# Reading a minibinder's interface with acyl-coenzyme A thioesterase 13

A phenylalanine projects from a strand of our target, acyl-coenzyme A thioesterase 13 from Rhabditomorpha. A 71-residue minibinder gathers its three helices around this ring and lays its single strand between two target strands. All structures and outcomes here are computed, not measured.

Target sequence: MCSSKYLQGLKRYVEMCKKSKNFMHFAGAMRPISASEGRVKVEFDVSQEMLNPVGTLHGGCTATLVDILTTAACMSTPRGLPGVSVDLHVTYLAAAKEGETVVIDAEVIRAGKTLAFTKVR

Starting binder: SVKERLFERLKRKIERMAENGVVSEAKAQEMIDDLKDLIDEMPEEEAYEILTGRPANGDENVAYNLKYLPN

Backbone model:
């Protein structure tokens, strides 16, 4: 089934992050929820190491996860191509506290041959 | 217009990628042509959200990310 195929792909992507020694490693703590053509959804619990000095989810951590998951959304398509960020604009992300569960819902909203616009809500 | 401003902003970024050797000049032109088509099809409201970072009516907090799709 198409949805099952995309979800399995997302699960493999998260496992790859978990096993990596690079910047993507901590994205391995995310739990896949669902995936379909051009859309992936994961959740994670805000841990102490993700916090800024005032005790909420660090904006840099959020931006990193947005970048990783929007790439996952691009890979969750028939073309299956990973994306490389050209322009990242993060606004109005709600503050999250330690122990809260955050959902990341990333979607390809518009794509051509060489470019894809992606959104996270 | 908002769509024209968005196009010019992102076109300049693609041109900078070519100047810095991230992509070839030929690839950059292909990306610019693709960008034009995508923005032309884009609703004005969507372009406004991307250009300004302000969420559209009825949406939650958002992040926007333009991806280059290498071969």
């Amino acid at each position: 089934m198409c949805s099952s195929k995309y979800l399995q792909g997302l699960k493999r992507y998260v496992e790859m992050c978990k096993k990596s020694k690079n910047f993507m490693h901590f994205a391995g703590a995310m739990r896949p929820i669902s995936a379909s053509e051009g859309r992936v959804k994961v959740e994670f619990d805000v841990s102490q190491e993700m916090l800024n000095p005032v005790g909420t989810l660090h904006g840099g951590c959020t931006a990193t996860l947005v970048d990783i998951l929007t790439t996952a959304a691009c890979m969750s398509t028939p073309r299956g191509l990973p994306g490389v960020s050209v322009d990242l604009h993060v606004t109005y992300l709600a503050a999250a506290k330690e122990g809260e569960t955050v959902v990341i819902d990333a979607e390809v909203i518009r794509a051509g041959k060489t470019l894809a616009f992606t959104k996270v809500r | 217009s908002v769509k024209e401003r968005l196009f010019e902003r992102l076109k300049r970024k693609i041109e900078r990628m070519a100047e810095n050797g991230v992509v070839s000049e030929a690839k950059a032109q292909e990306m610019i042509d693709d960008l034009k088509d995508l923005i032309d099809e884009m609703p004005e409201e969507e372009a406004y959200e991307i250009l300004t970072g302000r969420p559209a009516n009825g949406d939650e907090n958002v992040a926007y990310n333009l991806k280059y799709l290498p071969n």

Each trial mutates the best design so far and is compared with it. Residues belong to the binder unless identified as the target's.

## The helices and the middle of the strand

Trial 1. E30, in the second helix, rests against target T114. E46, in the third, touches target I109 and forms a salt bridge with target R110. Can we order E30→Q + E46→D without worrying about losing binding?

Prediction: No, binding likely drops.

Q30 and D46 only graze the target, and the bridge to target R110 disappears, although E49 gains one with target K119. Aspartate may be too short to stand in for glutamate, but either mutation could be responsible. We keep the starting design.

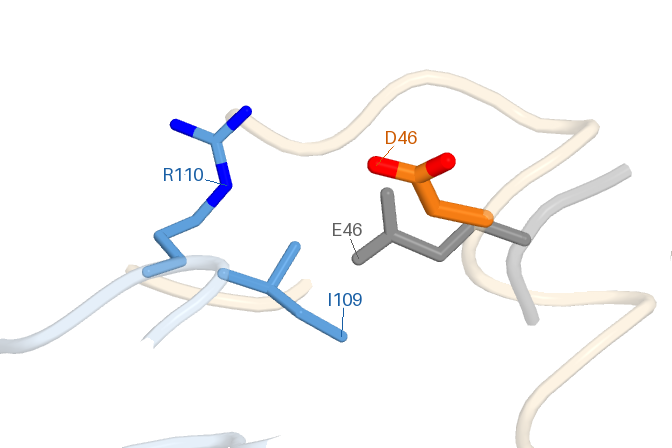
E46→D beside target I109 and R110, with the old side chain in gray, the new one in orange and target residues in blue. Each close-up shows one of several predicted models, with close polar atoms joined by dashes; only those that persist from model to model count as bonds in the text.

Trial 2. In the strand, N65 hydrogen-bonds to target T70, S85 and D87 and touches target L88, while Y68 pairs its backbone with target V84. Does N65→V + Y68→R reduce the binder's affinity?

Prediction: No, computed affinity seems to increase.

V65 gives up those hydrogen bonds but fits against target T70, S85 and L88, and R68 preserves the backbone pairing. Valine favors strands and may suit this partly nonpolar spot, though we cannot separate its effect from arginine's. Both mutations carry forward.

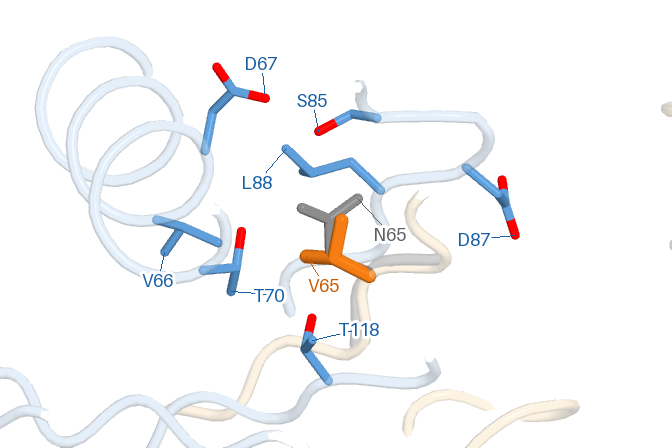
N65→V among target V66, D67, T70, S85, D87, L88 and T118.

Trial 3. K13, in the first helix, forms a salt bridge with target D87, and loop residue A56 has no lasting target contact. If we swap in K13→S + A56→P, does the binder hold on any differently?

Prediction: Yes, it is expected to hold on better.

Neither new residue keeps in touch with the target. Elsewhere, D34 now meets target K113 and N61 meets target A94. Proline might stiffen the loop, but the contacts offer no clear explanation. Both mutations carry forward.

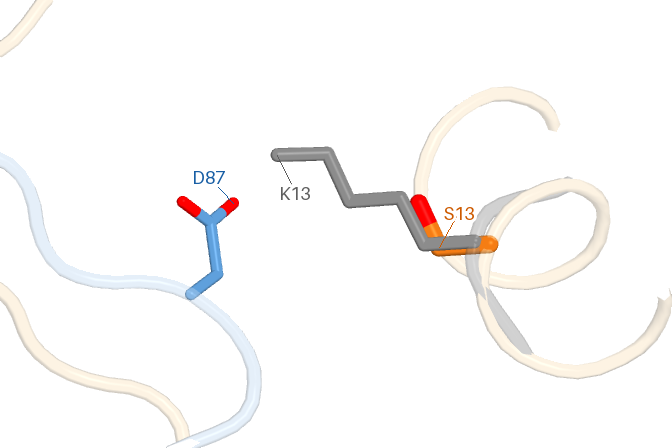
K13→S near target D87.

Trial 4. Strand residue K67 reaches a target helix, forming a salt bridge with target D67 and hydrogen bonds with target T70 and T71, as well as with S85 on a target strand. E30 still rests on target T114. What happens to affinity when E30→D + K67→W is introduced?

Prediction: Modelled affinity falls sharply.

W67 packs broadly and hydrogen-bonds to target T70 and T118, but the salt bridge is gone. D30 hardly reaches target T114, and L69 loses target C74. A bulky neutral ring probably cannot replace a charge surrounded by polar partners, though D30 may contribute. Neither mutation stays.

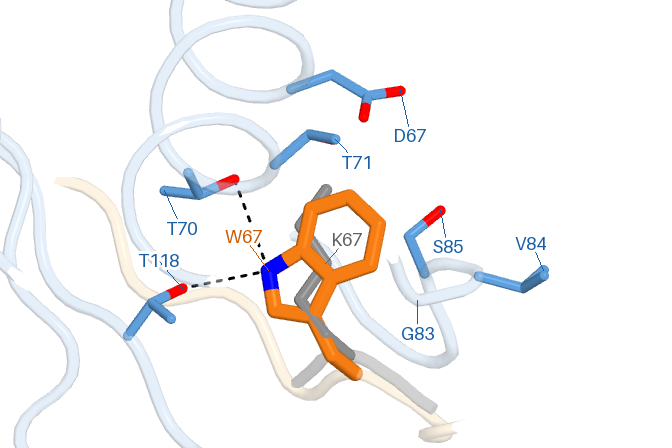
K67→W among target D67, T70, T71, G83, V84, S85 and T118.

Trial 5. Loop residue M42 lies against target R110 and F117, and K67 has its bridge to target D67. Judge the M42→R + K67→E variant: does binding drop?

Prediction: Yes, predicted binding drops steeply.

The binder cannot be placed reliably on the target, so we have no new contacts to read. Repulsion is plausible at both sites: glutamate would face target D67, and arginine would neighbor target R110. We discard the pair.

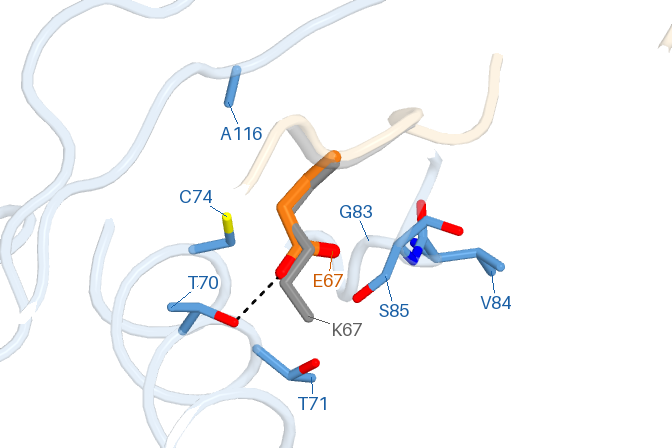
K67→E with target T70, T71, C74, G83, V84, S85 and A116.

## The start of the strand and the loops

Trial 6. The backbone of loop residue G53 hydrogen-bonds to target T91. Can we order G53→A without worrying about losing binding?

Prediction: Yes, binding should hold steady.

A53 retains the bond and adds a contact with target H89, apparently too small a gain to matter. The best design so far keeps glycine.

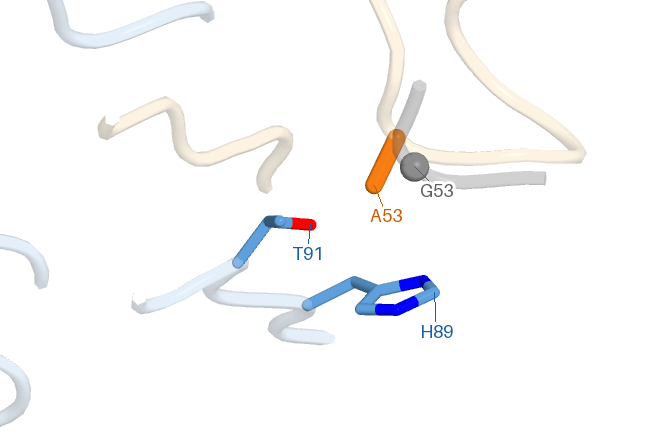
G53→A beside target H89 and T91.

Trial 7. Strand residue Y64 pairs its backbone with target H89 and leans on target I109 and K119. Does Y64→N reduce affinity?

Prediction: No, computed affinity seems steady.

N64 loses the ring's contacts but keeps the pairing, which suggests that the backbone matters more here than the side chain. With nothing gained, tyrosine stays.

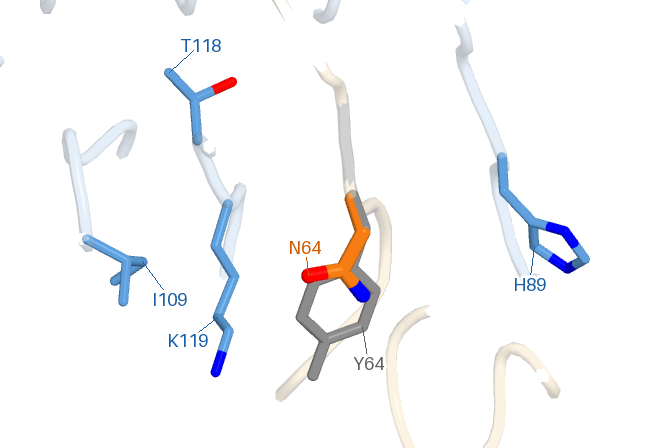
Y64→N with target H89, I109, T118 and K119.

Trial 8. In the strand, A63 nestles against target V66 and V90 and pairs with target V120. M42 covers target R110 and F117. If we swap in M42→G + A63→E, does the binder hold on any differently?

Prediction: Yes, its modelled hold weakens.

G42 merely brushes target R110. E63 keeps the pairing and gains a bond to the backbone of target T91, but leaves target V66. The cost could come from stripping away methionine's packing, from putting a charge in a nonpolar spot, or from both. Neither mutation stays.

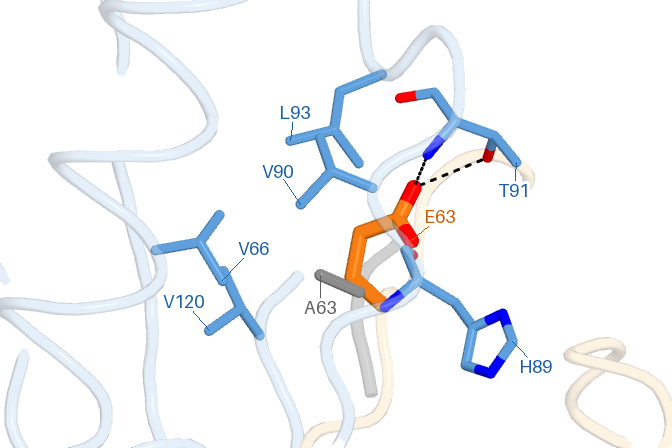
A63→E among target V66, H89, V90, T91, L93 and V120.

## The helices and the target loop at G112 to T114

Trial 9. D34, in the second helix, hydrogen-bonds to the backbone of target K113, T114 and L115 and to that threonine's side chain. What happens to affinity when D34→E is introduced?

Prediction: Affinity is expected to hold steady.

E34 makes the same bonds. M31 gains contact with target L115, while L38 loses target G112 and L115. The helix seems to accommodate the extra length by trading contacts. We keep D34.

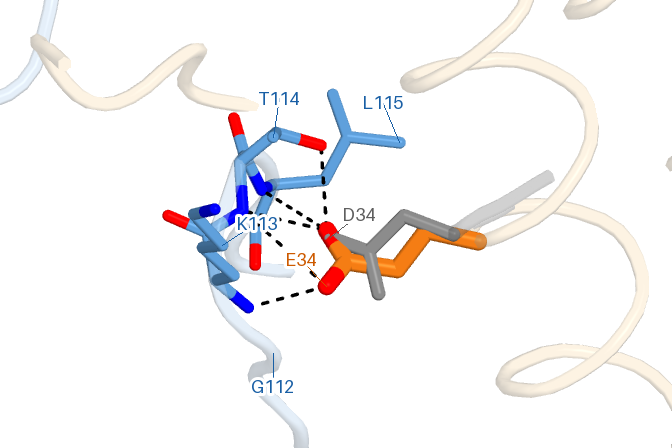
D34→E against target G112, K113, T114 and L115.

Trial 10. L10, in the first helix, touches target F117, and D34 bonds to the same target loop as before. Judge L10→F + D34→Q: does binding drop?

Prediction: No, computed binding stays about level.

F10 touches target D87 and F117, and neutral Q34 reproduces aspartate's hydrogen bonds. This loop probably needs an acceptor for its backbone NH groups more than it needs a charge. The best design so far is unchanged.

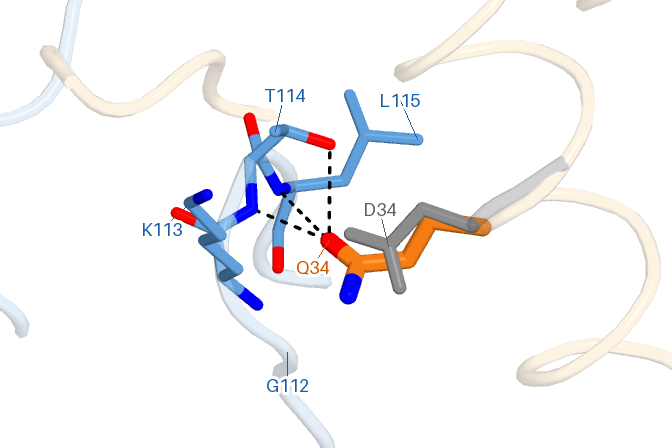
D34→Q against target G112, K113, T114 and L115.

## The strand and its flanking loops

Trial 11. E60, in the loop before the strand, only skims target L93. K67 engages target D67, T70, T71 and S85. Can we order E60→Y + K67→W without worrying about losing binding?

Prediction: No, binding likely drops a long way.

Y60 settles against target R121, while W67 again offers broad packing without a salt bridge. Tryptophan has now fared badly alongside two different mutations, which points to replacing lysine as the cause, although it is never tested alone. We discard both.

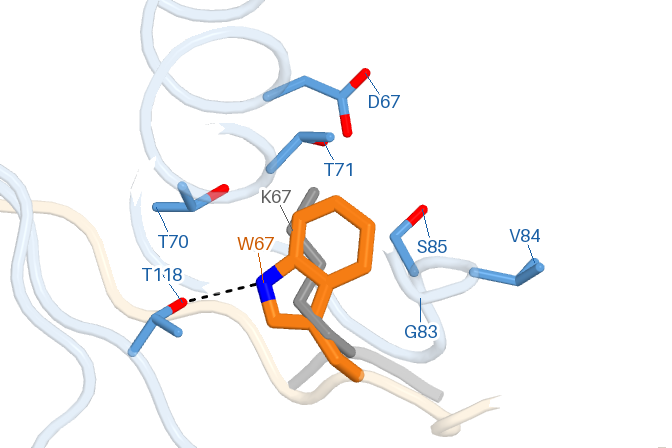
K67→W surrounded by target D67, T70, T71, G83, V84, S85 and T118.

Trial 12. Just past the strand, P70 touches target L81 and P82. Does P70→L reduce affinity?

Prediction: No, modelled affinity seems to increase.

L70 forms a backbone hydrogen bond with target P82 and lies against target P82 and V84, while L69 gains target L81. Proline has no backbone NH to donate. Leucine does, so it probably extends the strand pairing while supplying a nonpolar side chain. This mutation carries forward.

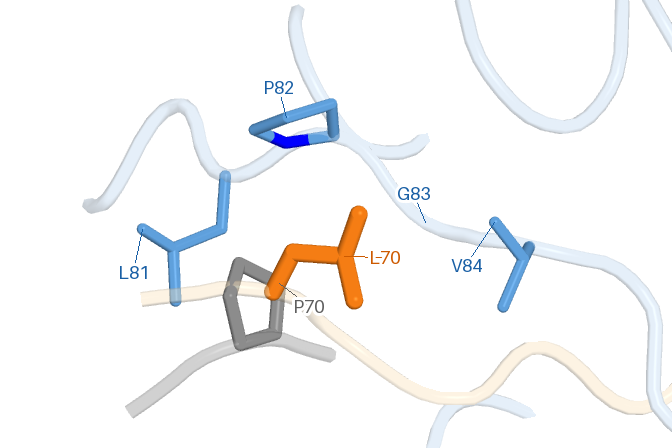
P70→L beside target L81, P82, G83 and V84.

Trial 13. Strand residue L66 pairs with target V86 and D87, and its side chain sits among target V86, L115 and F117. Terminal N71 grazes target R79 and L81. If we swap in L66→G + N71→H, does the binder hold on any differently?

Prediction: Yes, it is expected to lose some hold.

G66 keeps the backbone bonds but none of the packing, and M17 loses target V86. H71 bonds to the backbone of target K113. A hydrophobic gap and a floppier strand are the likely costs, though histidine's share is unknown. Neither mutation stays.

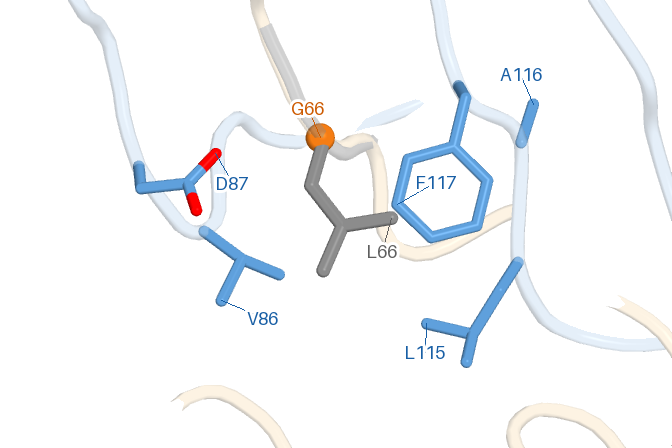
L66→G among target V86, D87, L115, A116 and F117.

Trial 14. Loop residue N61 touches target Y92 and A94 and hydrogen-bonds to the backbone of target L93 and A94. L66 fills its nonpolar niche. What happens to affinity with N61→V + L66→M?

Prediction: Computed affinity holds steady.

M66 reaches the same partners as leucine, so a similarly sized hydrophobic residue appears to suffice. V61 gives up asparagine's bonds and touches target K119, which also gains a salt bridge from E49. We keep N61 and L66.

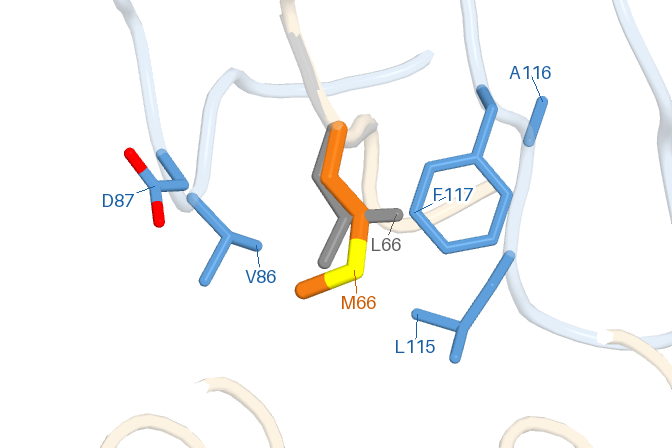
L66→M among target V86, D87, L115, A116 and F117.

Trial 15. At the strand's end, L69 contacts target C74, L81, T114, L115 and A116, while N71 skims target R79 and L81. Judge L69→I + N71→Q: does binding drop?

Prediction: No, it should hold steady.

I69 keeps all of leucine's partners, and Q71 remains on the fringe. Both swaps preserve the side chain's chemistry, which probably explains the result. Neither is adopted.

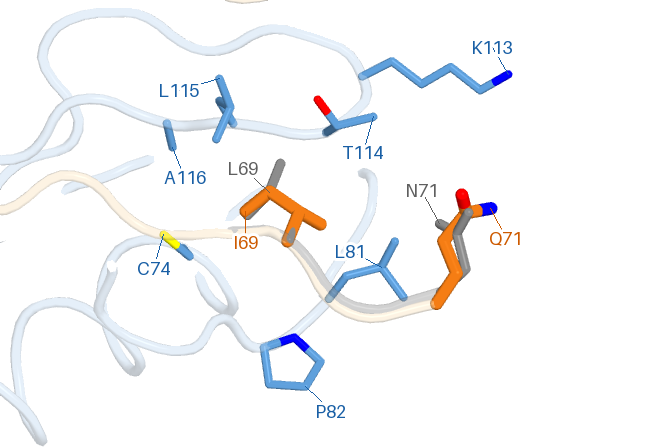
L69→I + N71→Q with target C74, L81, P82, K113, T114, L115 and A116.

Trial 16. E49, in the third helix, only just reaches target K119, and N61 bonds to the backbone of target L93 and A94. Can we order E49→V + N61→Q without worrying about losing binding?

Prediction: No, binding likely drops.

V49 has no stable target contact, Q61 makes only glancing ones, and V62 loses target K119. Losing asparagine's bonds is an incomplete explanation, since the V61 variant tolerates that. That variant may be compensated by the E49 salt bridge, which is impossible here, but neither mutation is isolated. We discard both.

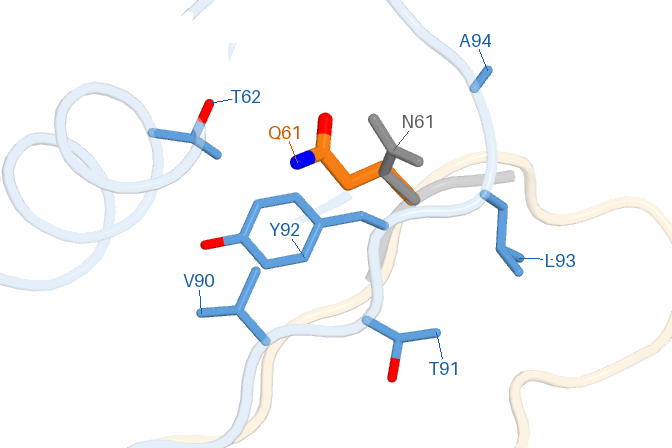
N61→Q near target T62, V90, T91, Y92, L93 and A94.

## The whole interface

The best design overall carries K13→S + A56→P + N65→V + Y68→R + P70→L. It is predicted to bind far better than the start, and its interface is modelled with confidence.

Final binder: SVKERLFERLKRSIERMAENGVVSEAKAQEMIDDLKDLIDEMPEEEAYEILTGRPPNGDENVAYVLKRLLN

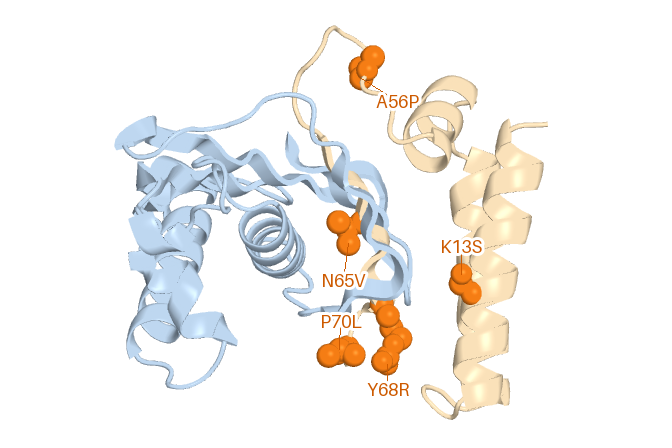
The final complex, with the target in pale blue, the binder in pale orange and side chains that differ from the start as orange spheres.

So what does this target want? The predictions favor a binder strand paired along both edges, with leucine in place of proline at 70 to continue the backbone bonding. They favor lysine at 67, facing target D67 and the nearby hydroxyl groups. Around it they favor nonpolar side chains: alanine at 63, valine at 65, leucine or methionine at 66, and leucine or isoleucine at 69.

Beyond the strand, the favored designs cover target F117 with hydrophobic residues, including M42, offer the target loop a hydrogen-bond acceptor at 34, and reach target R110 with glutamate at 46. Positions 53 and 64 tolerate the mutations tried, and the salt bridge from 13 appears dispensable.

The predictions argue most strongly against tryptophan or glutamate at 67. They also disfavor the variants with glycine at 66, glutamate at 63, glycine or arginine at 42, aspartate at 46, or E49→V + N61→Q. All of these warnings come from paired mutations, so the blame on any single residue remains an inference.